Mutating a minibinder against TsaE

The target is the tRNA threonylcarbamoyladenosine biosynthesis protein TsaE from Bacillota, or possibly one domain of it: MMHQENKTAKRTLVVETPSETRCLGKLLGEQLKGGEVILLAGSLGAGKTTMVQGIAAGLGIQEHVKSPSFVLERIYRGRLVLHHFDFYRLTQEDILESGLLYDIDDSAVVAIEWPERAGEALPDSTLKVNIGFHEECLDSRPVKSENKCRITLETSEARWVEVIETIWRHRNENG

The starting design is a minibinder of 69 residues: MSKEEQIELVTRRYEKRLELALRRYIEDYEAEGGSTVLIDEALDNREHYFRLSLAWYVKQLRKIARQPN

Folding the sequences together gives this model.
Amino acid sequence: MMHQENKTAKRTLVVETPSETRCLGKLLGEQLKGGEVILLAGSLGAGKTTMVQGIAAGLGIQEHVKSPSFVLERIYRGRLVLHHFDFYRLTQEDILESGLLYDIDDSAVVAIEWPERAGEALPDSTLKVNIGFHEECLDSRPVKSENKCRITLETSEARWVEVIETIWRHRNENG
Amino acid sequence: MSKEEQIELVTRRYEKRLELALRRYIEDYEAEGGSTVLIDEALDNREHYFRLSLAWYVKQLRKIARQPN
Repeated sequence: MMHQENKTAKRTLVVETPSETRCLGKLLGEQLKGGEVILLAGSLGAGKTTMVQGIAAGLGIQEHVKSPSFVLERIYRGRLVLHHFDFYRLTQEDILESGLLYDIDDSAVVAIEWPERAGEALPDSTLKVNIGFHEECLDSRPVKSENKCRITLETSEARWVEVIETIWRHRNENG
Repeated sequence: MSKEEQIELVTRRYEKRLELALRRYIEDYEAEGGSTVLIDEALDNREHYFRLSLAWYVKQLRKIARQPN
């Protein structure tokens, strides 16, 4: 049975602290080989930049990773080069006309916060990360947990399917 | 696309990148009420991005110049 050529993965994890978000980011960063495009979507304040901090740690980047929101892009150098974008204040036209996404070195890693702002300018992604606040059901009524976030990892690249599944199994075994 | 056309395209992109950096500086200055500490950080961030944009532009021009005719 030859199903694996079209394999995808979509897994949701619940994290309780920023440290857990950073740890997940580190595990993802350790698997990077260059050329990956990582999209970070989700709620304001839910941990997108914390995830990038983790990814940077997985690349051996020693610098403190900051949101690039006021400077369009920050570039960090570790085992690989990381381009960190935040499109919160940009329009699709701004992104398209500046060519920010078109001429990045093929060997670099790209992490994009607020990717929906790019619209059709958005490149094909390796990994989609959605981070939001976790809701728990209490007496059949959803209640937002201030201490928990849900992180959804999605990919259609075979190697990353195995990465996501391995991370998901490990987290569920260690509970 | 000719070398001349490629140069024109990357030059327009470079000019747009500078425009975006300047636009956001003006917005940040107005929003921060002229605070000296916040202004210094905003200027350092802009200097960094200007340097990145120039390095990108020079890299693009070198790539174009190195293409076979």

Two binder helices face the site. There the target presents a loop with hydrophobic F70, V71 and L72, the basic residues R74 and R89, a helix with acidic D94 and E97, and a loop running from G99 through Y102 and D103. All structures and binding effects here are computed rather than measured, and could be mistaken.

Each candidate is made from the running best, initially the starting design, and compared with it. Mutations are always in the binder.

1. Q: Binder N45 hydrogen-bonds to target R74, R46 grazes target F70, and Y49 rests on target V71 and L72. Do N45→F, R46→L and Y49→M make a weaker binder?

A: Not weaker, just about equivalent in the prediction, so the running best stays. F45 lies against target F70, V71 and R74, L46 and M49 keep their predecessors' partners, and binder Q60 leaves target D103. Added nonpolar contact may offset the lost hydrogen bond.

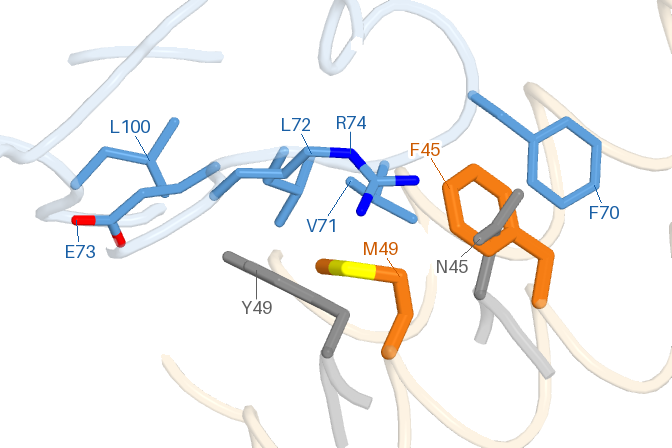
Y49→M and N45→F beside target F70, V71, L72 and R74, with old side chains gray, new ones orange and target residues blue. Dashes in these pictures mark polar contacts in a single prediction; the discussion ignores those that don't recur across predictions.

2. Q: Binder L20, in the first helix, sits against target L72 and D94, while Q60, in the second, meets target D103. Do L20→Y and Q60→Y raise binding?

A: They don't; they lower predicted binding sharply. The candidate cannot be placed reliably on the target, so its contacts are unknown. Either tyrosine might be too bulky, and this pair alone cannot say which.

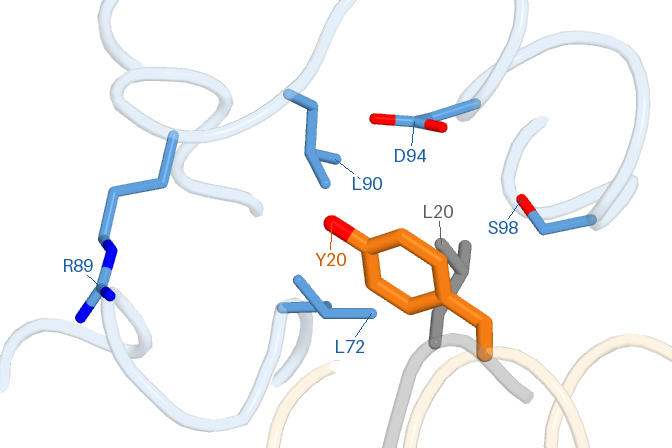
L20→Y near target L72, L90 and D94.

3. Q: Does L20→Y alone, replacing the leucine that touches target L72 and D94, damage the interface?

A: Yes, binding is expected to suffer badly, and again no dependable bound structure emerges. This mutation is enough for a large loss without Q60→Y. The likely reason is that the space fits a compact aliphatic side chain but not a long ring with a polar tip.

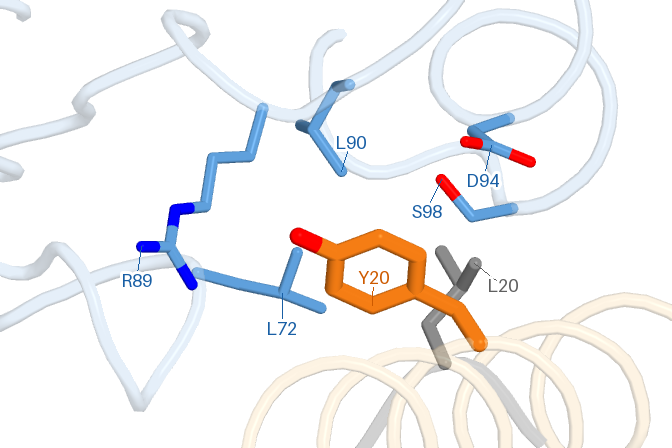
L20→Y among target L72, R89, L90, D94 and S98.

4. Q: Binder Y49, in the second helix, covers target V71 and L72. With Y49→R, does the binder become less sticky?

A: Yes, it is predicted to be less sticky. R49 hydrogen-bonds to the backbone of target F70 and still touches V71, but loses L72. A charged group is probably a poor partner for this hydrophobic patch, even with a new hydrogen bond.

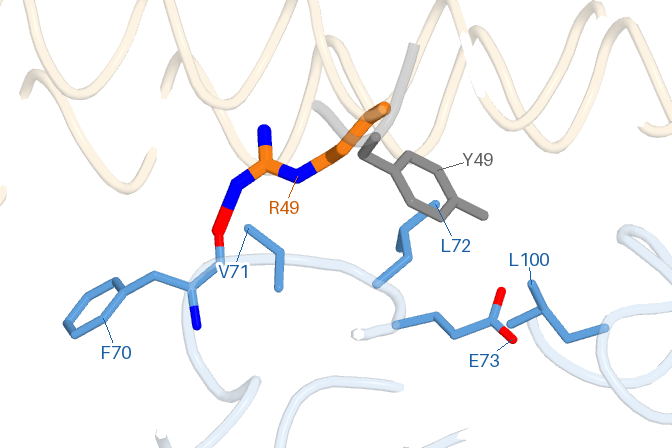
Y49→R beside target F70, V71 and L72.

5. Q: Binder K16 forms salt bridges with target D94 and E97, N45 hydrogen-bonds to target R74, and K59 pairs with target D105. Might K16→Y, N45→Y and K59→H weaken the binder?

A: Yes, the modelled binder is weaker. Y16 hydrogen-bonds to target D94, Y45 keeps the bond to target R74 while adding F70 and V71, and H59 has no lasting partner. Losing the lysines' charge pairing plausibly outweighs the added ring contacts, though no mutation is isolated.

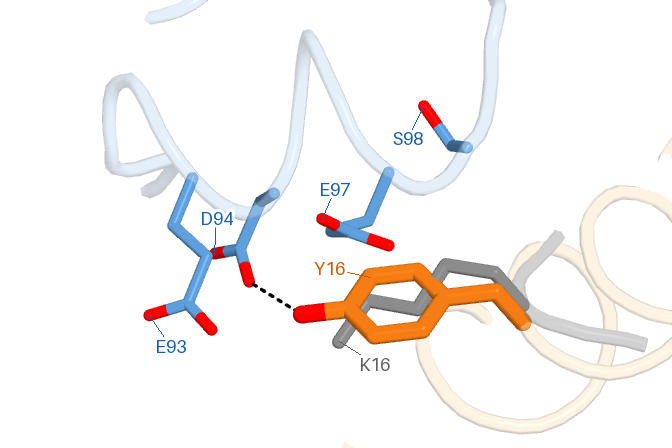
K16→Y near target D94, E97 and S98.

6. Q: Binder L20 contacts target L72 and D94, and L52 leans on target I75. Say whether L20→Q with L52→F raises binding.

A: It doesn't; computed binding falls steeply, and the bound arrangement is uncertain. Glutamine may be too polar beside target L72, or phenylalanine too large beside target I75.

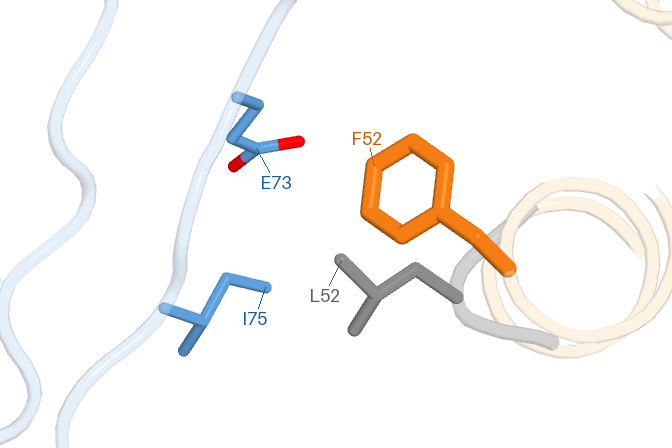
L52→F near target E73 and I75, with the candidate laid onto the earlier design's pose.

7. Q: Binder R13 lies along target S98, G99 and Y102. Binder R24 touches target S69, F70, L72 and R89, and D28 meets target F70 and forms a salt bridge with R89. Do R13→E, R24→K and D28→F damage the interface?

A: Yes, predicted binding suffers. No trustworthy placement is available to explain it. One possibility is that E13 is repelled by the target's acidic stretch while F28 gives up a charge pair.

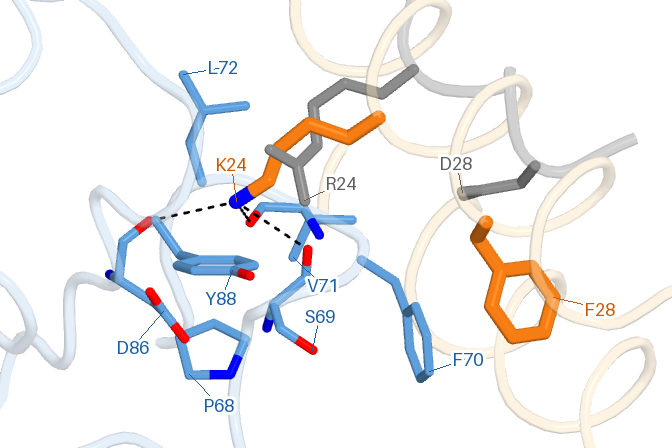
R24→K and D28→F near target S69, F70, V71 and L72.

8. Q: Binder R17, in the first helix, hydrogen-bonds to the backbone of target S98 and G99 and rests against L100. Does R17→Q leave the binder less sticky?

A: Yes, less sticky by prediction, with no well-defined way of docking. Glutamine is shorter and neutral, so it probably cannot match arginine's reach in donating hydrogen bonds to backbone carbonyls.

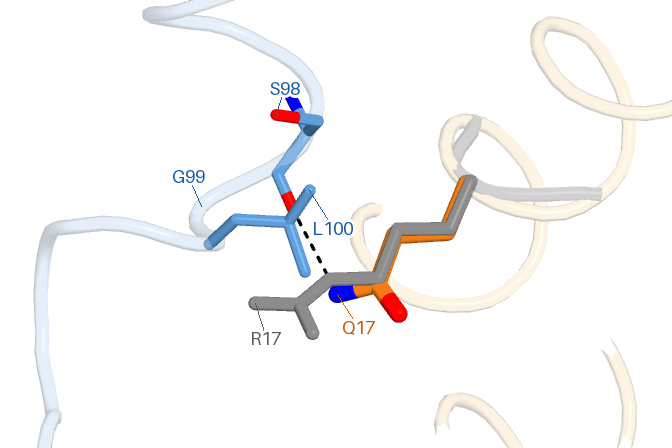
R17→Q beside target S98, G99 and L100.

9. Q: Binder R17 holds the target backbone at S98 and G99, R23 pairs with target D94, and R24 hydrogen-bonds to the backbone of target S69. Could you tell me whether R17→K, R23→I and R24→D make a weaker binder?

A: Yes, a far weaker one is predicted, and its contacts cannot be assigned. Lysine may be a poor substitute for arginine's branched hydrogen-bonding group, and isoleucine cannot form a salt bridge, but each mutation's share is unknown.

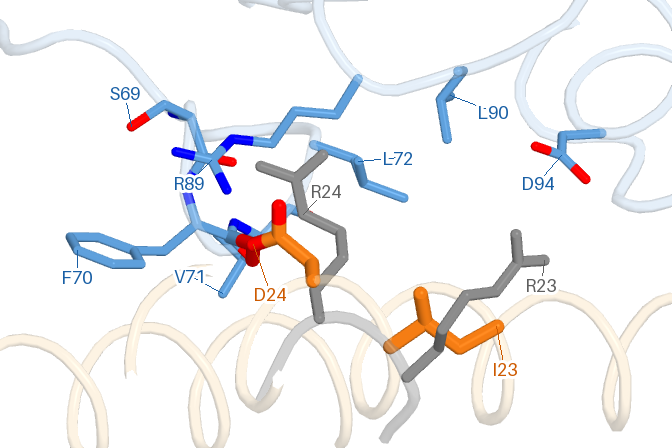
R24→D and R23→I near target S69, L72, R89 and D94.

10. Q: Binder R24 bonds to the backbone of target S69 and lies over F70 and L72, close to the target's similarly charged R89. Say whether R24→F raises binding.

A: It does in the prediction, and this candidate becomes the running best. F24 nestles against target L72, R89 and L90, and its backbone hydrogen-bonds to R89. A neutral ring probably suits the leucines while removing repulsion between the arginines.

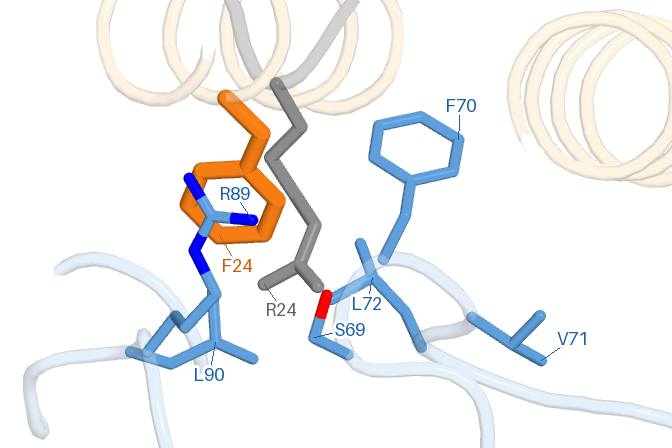
R24→F among target F70, L72, R89 and L90.

11. Q: In the new running best, binder R13 touches target S98 and Y102, and Y49 touches target L72. Do R13→F and Y49→T damage the interface?

A: No, binding is expected to benefit greatly, and both mutations are carried forward. F13 spreads across target E97, S98, G99 and Y102, while T49 keeps target L72. Binder L9, R17 and F24 gain target Y102, L72 and V71 respectively, though Q60 loses target D103. Aromatic packing at position 13 is a plausible cause, but the smaller T49 may also let the helices settle.

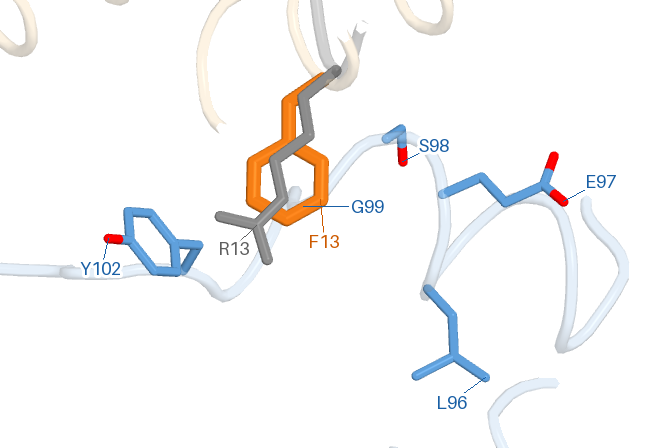
R13→F beside target E97, S98, G99 and Y102.

12. Q: Binder F24 now contacts target F70, V71, L72, R89 and L90. With F24→D, does the binder become less sticky?

A: Yes, it is modelled as less sticky. D24 forms a salt bridge with target R89, but the ring's packing disappears, as does binder R23's bond to the R89 backbone. Hydrophobic coverage seems worth more here than a charge pair.

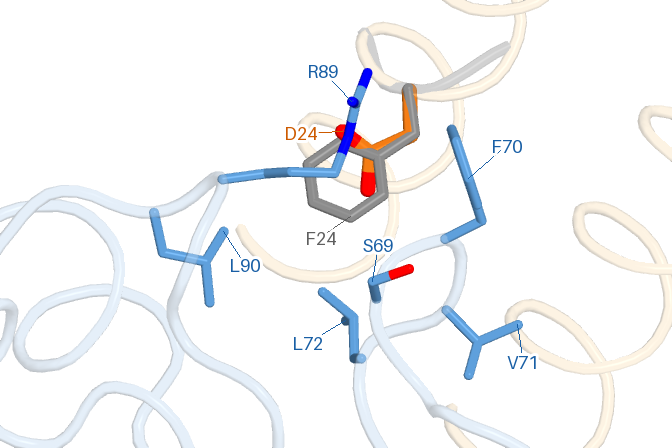
F24→D near target F70, V71, L72, R89 and L90.

13. Q: Binder R17 bonds to the backbone of target S98 and G99, and L20 sits among target L72, L90 and D94. Do R17→P and L20→Y weaken the binder?

A: Yes, predicted binding is far weaker, with no credible docked structure. Proline cannot make arginine's hydrogen bonds and may distort the first helix, while tyrosine probably fits as poorly as in candidate 3.

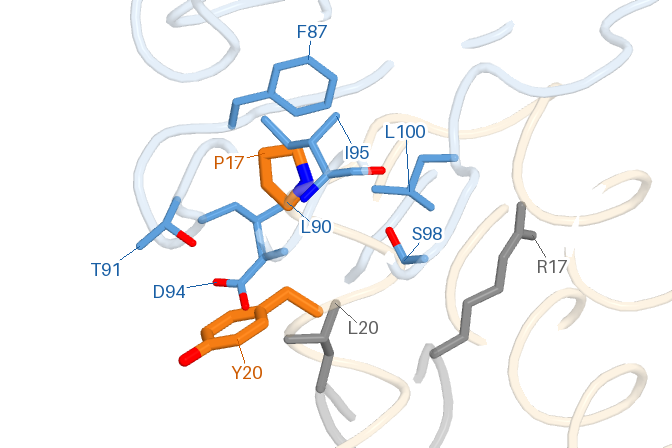
R17→P and L20→Y near target L90, D94, S98 and L100, with the candidate laid onto the earlier design's pose.

14. Q: Binder D28 pairs with target R89, and R46 hydrogen-bonds to the backbone of target F70. Do D28→Y and R46→Y raise binding?

A: They don't; computed binding is roughly flat, and neither is kept. Y28 rests on target F70, while Y46 finds no stable partner. Binder F24 loses its backbone bond to target R89, and N45 leaves target F70. The new ring contact may compensate, but the contacts do not fully explain the tie.

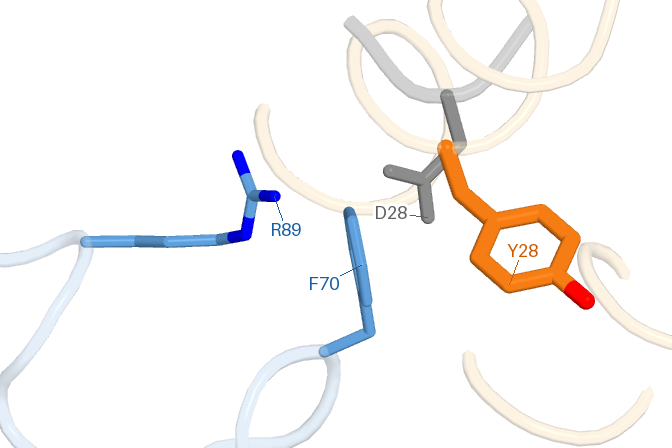
D28→Y beside target F70 and R89.

15. Q: Binder E32 makes no persistent target contact, N45 touches target F70 and V71, and W56 brushes target G99 and Y102. Would E32→A, N45→D and W56→F damage the interface?

A: No, they are predicted to benefit binding, and all three enter the running best. D45 keeps target V71 and forms a salt bridge with R74, F56 settles on target Y102, and A32 stays out of contact. Binder Q60 gains target Y102 and D103. Both charge pairing and a better-fitting ring could contribute.

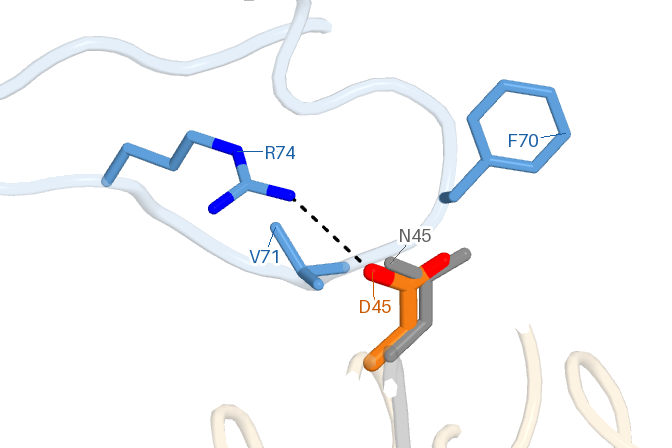
N45→D near target F70, V71 and R74.

16. Q: Binder D45 pairs with target R74, and R46 bonds to the backbone of target F70. With D45→N and R46→F, is the binder less sticky?

A: No, it is predicted to be about equally sticky, and the running best is unchanged. N45 hydrogen-bonds to target R74 and touches F70 and V71, while F46 makes no lasting contact. This suggests that neither the D45 salt bridge nor the R46 bond is essential.

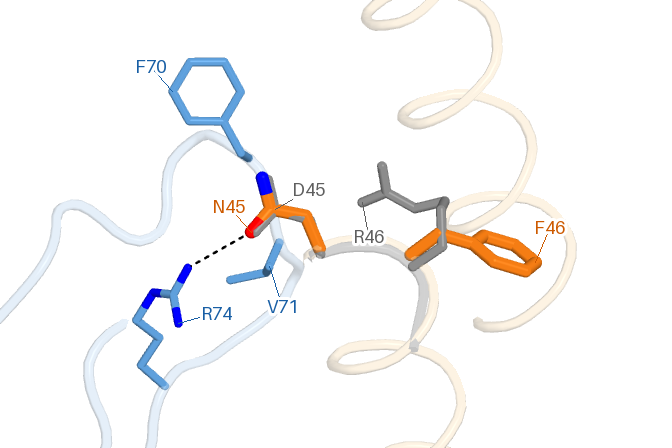
D45→N and R46→F beside target F70, V71 and R74.

17. Q: Binder R17 contacts target L72 and L100 and bonds to the S98 and G99 backbone, while Q60 touches target Y102 and hydrogen-bonds to D103. Do R17→N and Q60→Y make a weaker binder?

A: Yes, far weaker in the prediction. N17 retains target L72 and the S98 bond but loses G99 and L100. Y60 bonds to the backbone of target Y102 and gives up D103. Binder L9 and F56 leave target Y102, although the second helix gains contacts with target F70, E73 and I75. Asparagine's short reach is a likely cause, echoing candidate 8, but Q60→Y may share in the loss.

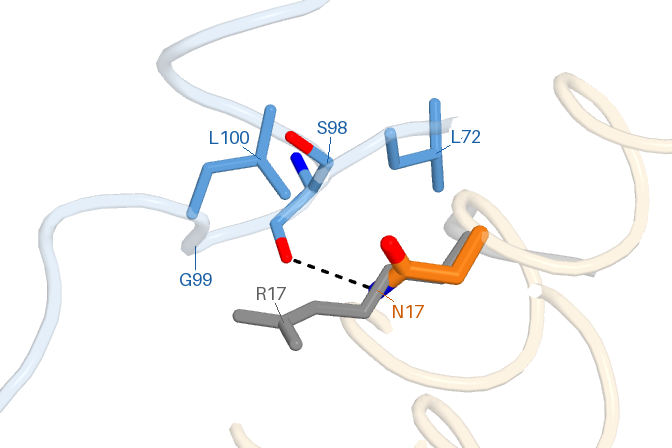
R17→N among target L72, S98, G99 and L100.

The best design overall is candidate 15, which carries R13→F, R24→F, E32→A, N45→D, Y49→T and W56→F. Its interface is modelled with confidence, and its predicted binding is far better than that of the starting design.

Its sequence is: MSKEEQIELVTRFYEKRLELALRFYIEDYEAAGGSTVLIDEALDDREHTFRLSLAFYVKQLRKIARQPN

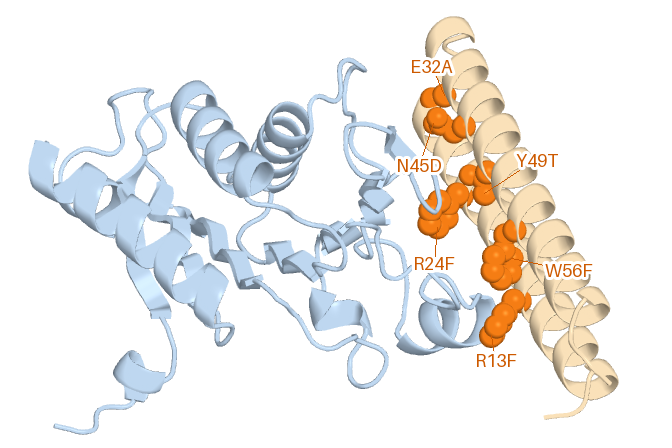
The whole final complex, with the target pale blue, the binder pale orange and side chains that differ from the start as orange spheres.

Against this target, the predictions favor a first helix that combines hydrophobic packing with well-placed positive charges. The clearest preferences are leucine at 20 against target L72 and L90, phenylalanine at 24 between the target's F70 loop and L90, and arginine at 17 reaching the backbone of target S98 and G99. Combined mutations also point toward phenylalanine at 13 beside target Y102, and basic residues at 16 and 23 facing the target's acidic helix.

On the second helix, the favored design has uncharged T49 against target L72, L52 against target I75 and F56 against target Y102, though their separate contributions are unresolved. Binder positions 28, 45 and 46 appear more tolerant. The predictions argue against tyrosine, and perhaps other polar residues, at 20, a shorter side chain at 17, either charge at 24, and arginine at 49.